Researcher: The target is a bacterial lysozyme, with this sequence: MTDVSSSSAGGAWELPRTVRAFMDTLAFAEGTKARYNYIFTFVTFNSYADHPRKAICAGKLCSTAAGRYQFLSKTWDGLAPGLGLTEFTPPSQEKAALEIIRRAGAYNRVLKSNVYENFTSALAKLNTTWASLPGSPYGQPTHPTSELWKVYKAALAKY

The starting minibinder is: QKFDLKKEYKKIKEVLEKHGLKLVSAKADENNELILRLKGKKLREALQNPPKGKKEIEKALKIIDEAVKDVIEKNKDKKPFEIRIIIE

In silico complex, binder last:
Amino acid sequence: MTDVSSSSAGGAWELPRTVRAFMDTLAFAEGTKARYNYIFTFVTFNSYADHPRKAICAGKLCSTAAGRYQFLSKTWDGLAPGLGLTEFTPPSQEKAALEIIRRAGAYNRVLKSNVYENFTSALAKLNTTWASLPGSPYGQPTHPTSELWKVYKAALAKY
Amino acid sequence: QKFDLKKEYKKIKEVLEKHGLKLVSAKADENNELILRLKGKKLREALQNPPKGKKEIEKALKIIDEAVKDVIEKNKDKKPFEIRIIIE
Repeated sequence: MTDVSSSSAGGAWELPRTVRAFMDTLAFAEGTKARYNYIFTFVTFNSYADHPRKAICAGKLCSTAAGRYQFLSKTWDGLAPGLGLTEFTPPSQEKAALEIIRRAGAYNRVLKSNVYENFTSALAKLNTTWASLPGSPYGQPTHPTSELWKVYKAALAKY
Repeated sequence: QKFDLKKEYKKIKEVLEKHGLKLVSAKADENNELILRLKGKKLREALQNPPKGKKEIEKALKIIDEAVKDVIEKNKDKKPFEIRIIIE
């Protein structure tokens, strides 16, 4: 089995095609694409030994968001011990993102997200977690569902 | 639990100021947050346009990582904790 996606280079376990493509779509929505080492301003950090835990801020808006799925440091610390995660490596970030999806009750929708209605349902279940998703209540710029669907379908074709 | 900065403040200040980042204050609160207030004209300008200022921000992050590495190591078992760097 050959997987040429840069996203799969960061995943240490096999995932269903739909789940992999959905997670690529989340990364697109968060602006990180294939990178696991971004902080909030899309500046890179150099070590996967731990979540960076740092925000560099000017003005009012300030965030510790880091990684491919832009984990807040406190969100990470609430997940990592129960998952046995001691590092912030790409495989660890993948496991944490999946756990968030499971806790939101969205995993079955993500698994069946090759059906449009399941895709939109999954986005709706997750838009309080990831502010860039359509319908998010946080007042930050979001991506239209139609854009994310195109990204998803392109990602799905790779697997 | 609160970061103990007594021993670390001088090191943090020396590392930052060696690289042109003036340490205005370092404070720890009861929520395990270390708040560093810095002055740095180039960094503040870079933060007004992060894509254009990316290299300056990355340079600053490395300097800050060096400045706080001992504090992080001493507090690694007190998670959750955060470090906030506010550029004035």

Modeller: Every structure here is computed rather than measured, as is every gain, loss or neutral effect.

Researcher: The first step combines L47E, K54M, I72Y and E82Q. What do the original residues touch?

Modeller: Binder Leu47 packs on target Ile56 and Ala58, binder Lys54 rests on target Val43, and binder Ile72 grazes target Lys54. Binder Glu82 contacts target Thr64, Ser73 and Lys74, hydrogen-bonding to the serine. The variant ranks far worse, with no reliable pose. A charge against Ile56 may be costly, but no mutation can be singled out.

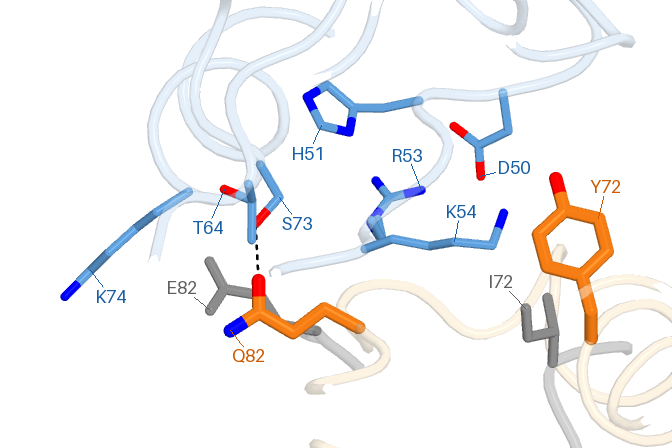
E82Q and I72Y near target Lys54, Thr64, Ser73 and Lys74, with old side chains gray, new ones orange and target residues blue. Dashes in these pictures mark polar contacts in a single prediction; the text follows the consensus of the predictions, so the two can differ.

Researcher: What about L47W alone, at that contact with target Ile56 and Ala58?

Modeller: The calculation strongly disfavors it. Tryptophan keeps Ile56 but loses Ala58, and several other contacts disappear. The ring is probably too bulky here.

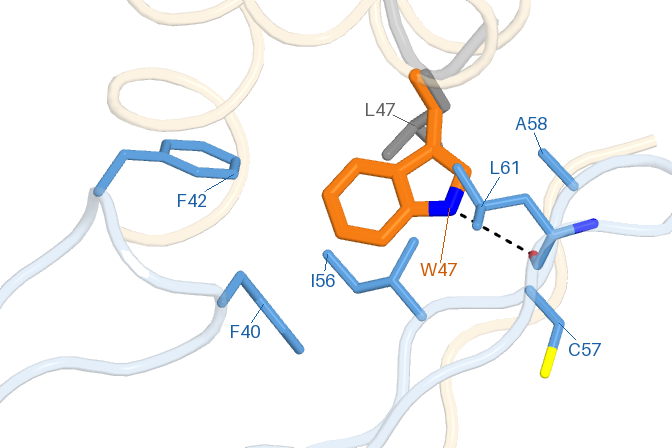
L47W near target Ile56, Ala58 and Leu61, with the old binder laid onto the new pose.

Researcher: Binder Ile87 packs on target Ile56 and pairs its backbone with Cys57. How does I87K fare?

Modeller: Far worse, and no dependable complex emerges. Lysine likely brings charge to a hydrophobic spot beside the paired strands.

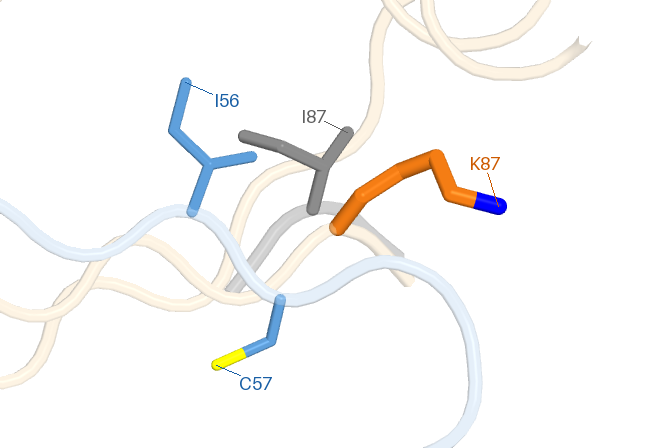
I87K beside target Ile56 and Cys57.

Researcher: On the same strand, Ile83 makes backbone hydrogen bonds with target Arg53 and Ala55 and packs on target Lys54. What does I83R do?

Modeller: The ranking is about unchanged. Arginine keeps those contacts and adds a hydrogen bond to the target's Pro52 backbone, but its charge sits near target Lys54. The effects may cancel.

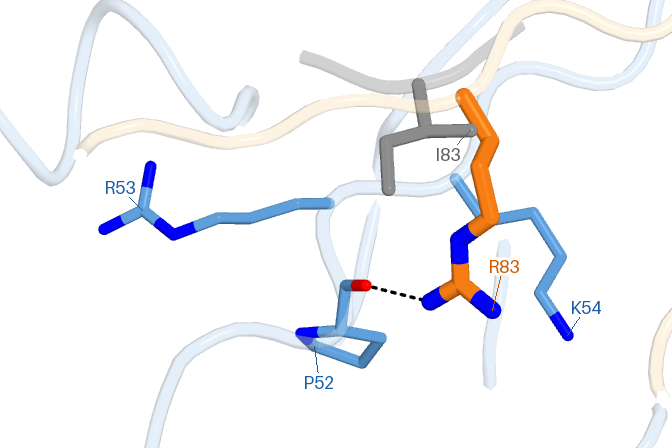
I83R with target Pro52, Arg53 and Lys54.

Researcher: P50H replaces a loop proline resting on target Thr41.

Modeller: That ranks worse. Histidine still touches Thr41 and hydrogen-bonds to its backbone, but binder Lys79 loses its salt bridge to target Asp50. Proline's rigidity may be worth more than the added bond.

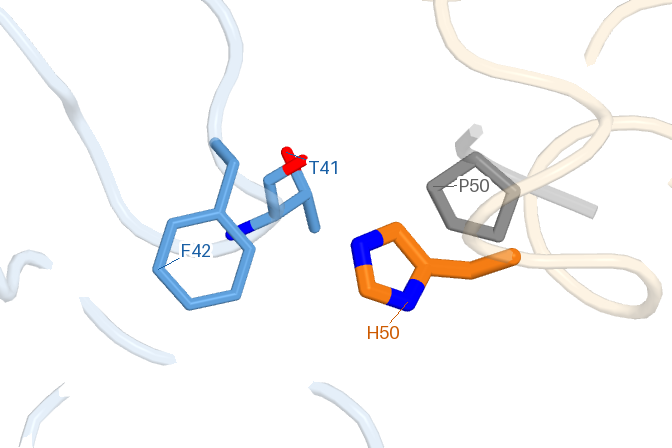
P50H near target Thr41 and Phe42.

Researcher: And D65F, where the binder's aspartate forms a salt bridge with target Lys54?

Modeller: It is heavily disfavored, leaving no trustworthy pose. Phenylalanine cannot pair with the lysine's charge, and its bulk may also interfere.

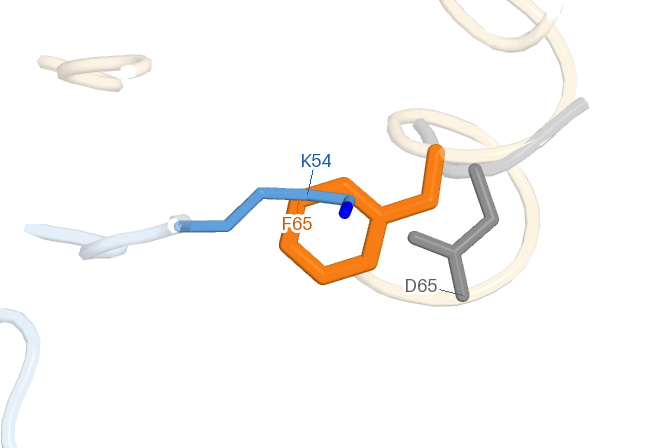
D65F by target Lys54, with the variant laid onto the earlier design's pose.

Researcher: E82W changes the glutamate that contacts target Thr64, Ser73 and Lys74.

Modeller: The design ranks worse. Tryptophan retains only the packing on Ser73, without the hydrogen bond. This polar patch seems to suit a smaller, polar side chain.

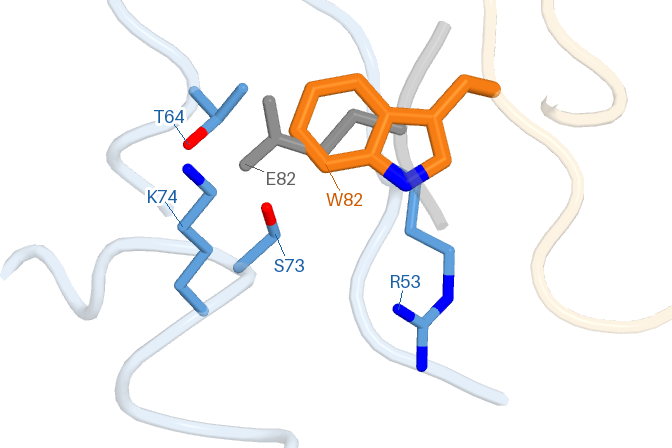
E82W among target Arg53, Thr64, Ser73 and Lys74.

Researcher: What happens with I83Q, at the strand position against target Arg53, Lys54 and Ala55?

Modeller: The calculation favors it, making this the parent sequence. Glutamine preserves the backbone bonds and packing, while binder Pro80 and Glu82 gain contact with target Arg53, though some contacts elsewhere go. Arginine brought those gains too, so glutamine's advantage may be polarity without positive charge.

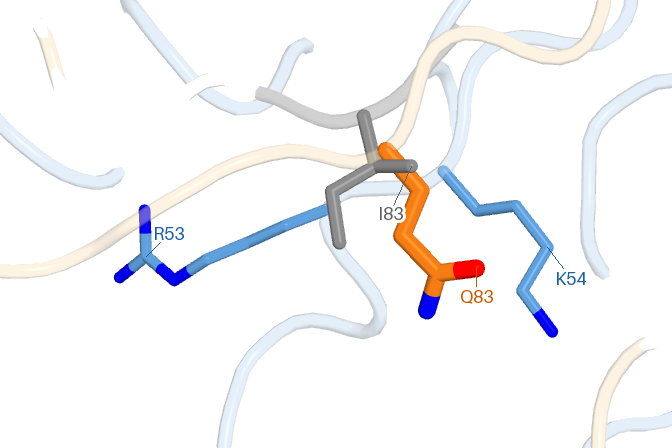
I83Q beside target Arg53 and Lys54.

Researcher: Next come R44A, E58R, Q83K and I87V together. Binder Arg44 touches target Ala58, Glu58 touches target Val43, and Gln83 and Ile87 pair with the target strand.

Modeller: This combination ranks worse. Ala44 makes no lasting contact, while the other three keep theirs. The lost packing or added charge near target Lys54 could be responsible, but this step cannot separate them.

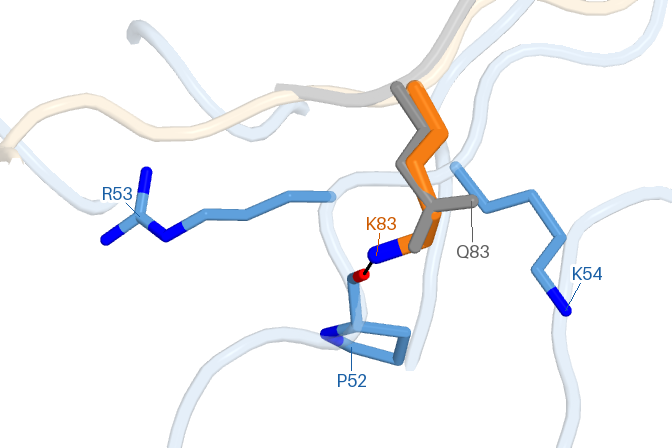
Q83K with target Pro52, Arg53 and Lys54.

Researcher: Binder Arg84 lies against target Ala55. How about R84V?

Modeller: It makes little difference, and the parent sequence stays. Valine also packs on Ala55, suggesting that this contact needs neither length nor charge.

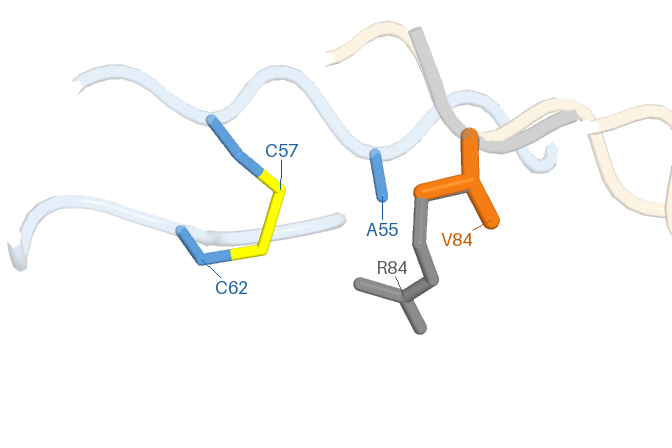
R84V near target Ala55, Cys57 and Cys62.

Researcher: Take E58D, Q83P, R84A and I85V together. Binder Glu58 touches target Val43, while Gln83, Arg84 and Ile85 run along target Arg53 through Cys57.

Modeller: They rank far worse, and the binder has no convincing placement. Proline lacks the backbone NH used in strand pairing, so it is a plausible cause, though the other mutations may contribute.

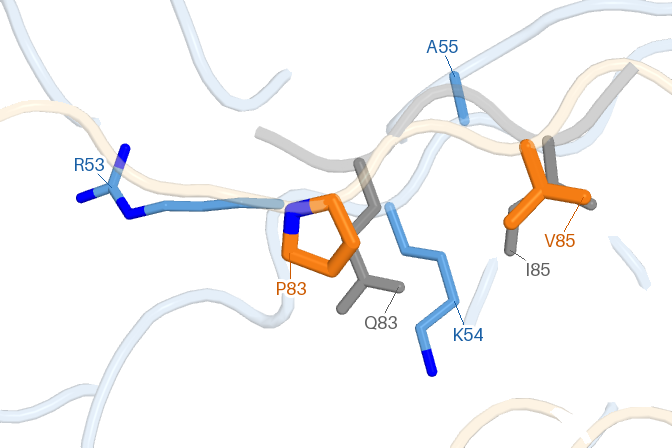
I85V and Q83P by target Arg53, Lys54 and Ala55, with the variant laid onto the earlier design's pose.

Researcher: I57S shortens a helix residue that packs on target Val43.

Modeller: It ranks better and becomes the parent sequence. Serine only brushes Val43, but binder Leu47 now reaches target Thr41, and Gln48 hydrogen-bonds to the target's Ala58 backbone. Removing bulk may let the helices settle differently.

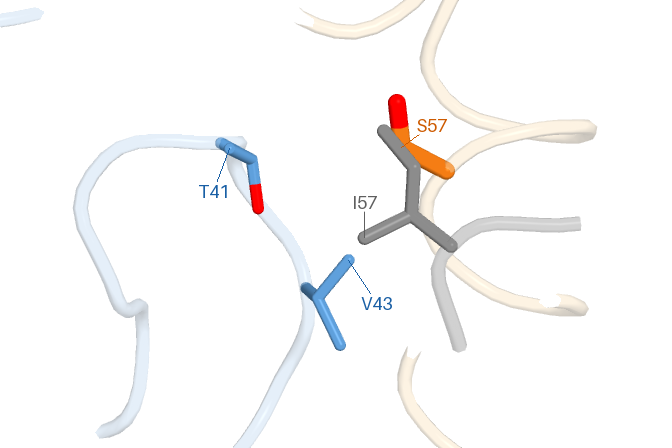
I57S near target Thr41 and Val43.

Researcher: Its neighbor Glu58 also rests on target Val43. What about E58Q?

Modeller: The ranking holds roughly level, so the mutation is not kept. Glutamine maintains the packing and adds a hydrogen bond to the target's Thr44 backbone, apparently worth little alone.

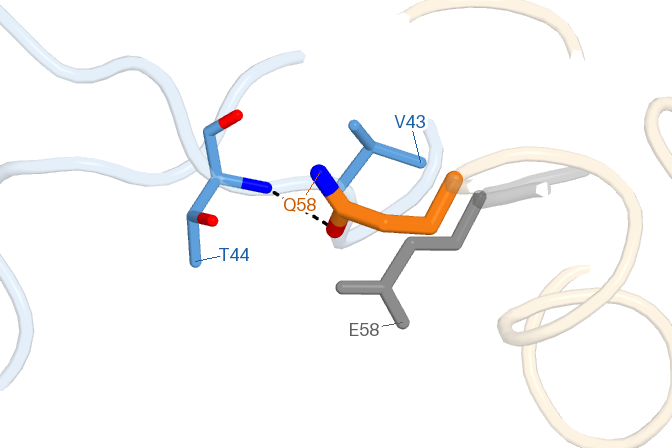
E58Q beside target Val43 and Thr44.

Researcher: Now E58Q comes with V24I, R44F and P80Y. Besides Glu58 on target Val43, Arg44 touches target Ala58 and Pro80 touches target Arg53, while Val24 has no persistent contact.

Modeller: The set is favored, and all four enter the parent sequence. Phe44 covers target Ala58 and Gly59, Tyr80 packs on target Asp77, and Gln58 hydrogen-bonds to Thr44's backbone and side chain. Ile24 stays off the interface. The aromatic rings may supply useful packing, but neither is tested alone.

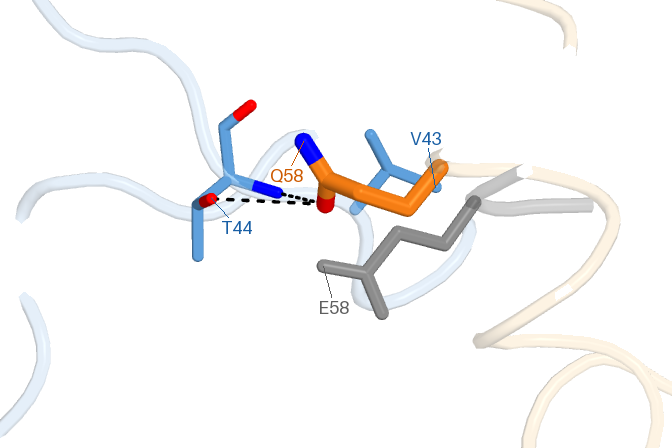
E58Q, one of this step's mutations, with target Val43 and Thr44.

Researcher: How does R84V fare in this background, where Arg84 still touches target Ala55?

Modeller: Again the ranking barely moves, and arginine stays. Valine keeps the contact, so either side chain seems adequate.

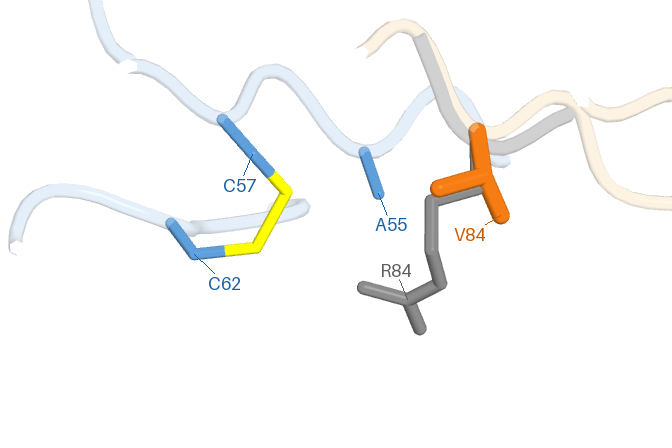
R84V in this background, near target Ala55, Cys57 and Cys62.

Researcher: Binder Lys54 now packs on target Phe42. What does K54F do?

Modeller: It ranks about the same and is not carried forward. The ring contacts target Thr41 and Phe42, but the pose shifts, and binder Leu47 and Pro50 lose Thr41. Contacts seem to be traded with no net gain.

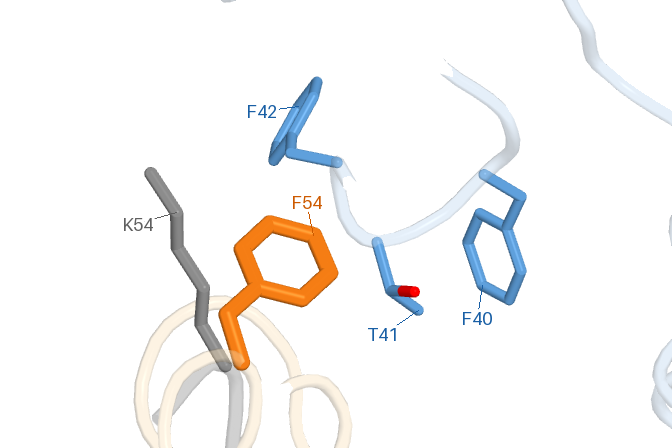
K54F near target Phe40, Thr41 and Phe42, with the old binder laid onto the new pose.

Researcher: Which design is best overall?

Modeller: The one carrying V24I, R44F, I57S, E58Q, P80Y and I83Q. It ranks far better than the start and has a confident predicted interface. Its sequence is: QKFDLKKEYKKIKEVLEKHGLKLISAKADENNELILRLKGKKLFEALQNPPKGKKESQKALKIIDEAVKDVIEKNKDKKYFEQRIIIE

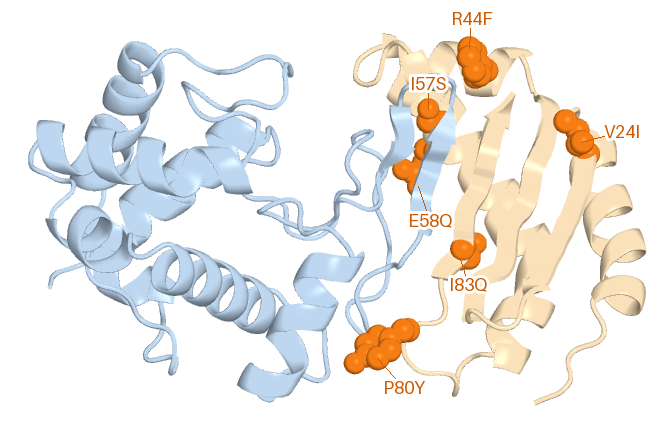
The final complex, with the target pale blue, the binder pale orange and side chains that differ from the start as orange spheres.

Researcher: What does this target want from a binder?

Modeller: The predictions favor a strand whose positions 83, 85 and 87 pair with the backbone of target Arg53, Ala55 and Cys57. Neutral, polar glutamine suits 83, hydrophobic residues suit 85 and 87, and 84 accepts arginine or valine. Around the strand, they favor binder Leu47 on target Ile56 and Ala58, Asp65 opposite target Lys54, and Glu82 at target Ser73.

Along target Thr41 to Thr44, the preferred design has proline at 50, small serine at 57, glutamine at 58 and leucine at 61. Aromatics at 44 and 80 are supported only as part of a combination. The calculations argue against tryptophan at 47 or 82, histidine at 50, lysine at 87, phenylalanine in place of the salt bridge at 65 and, less certainly, proline within the paired strand.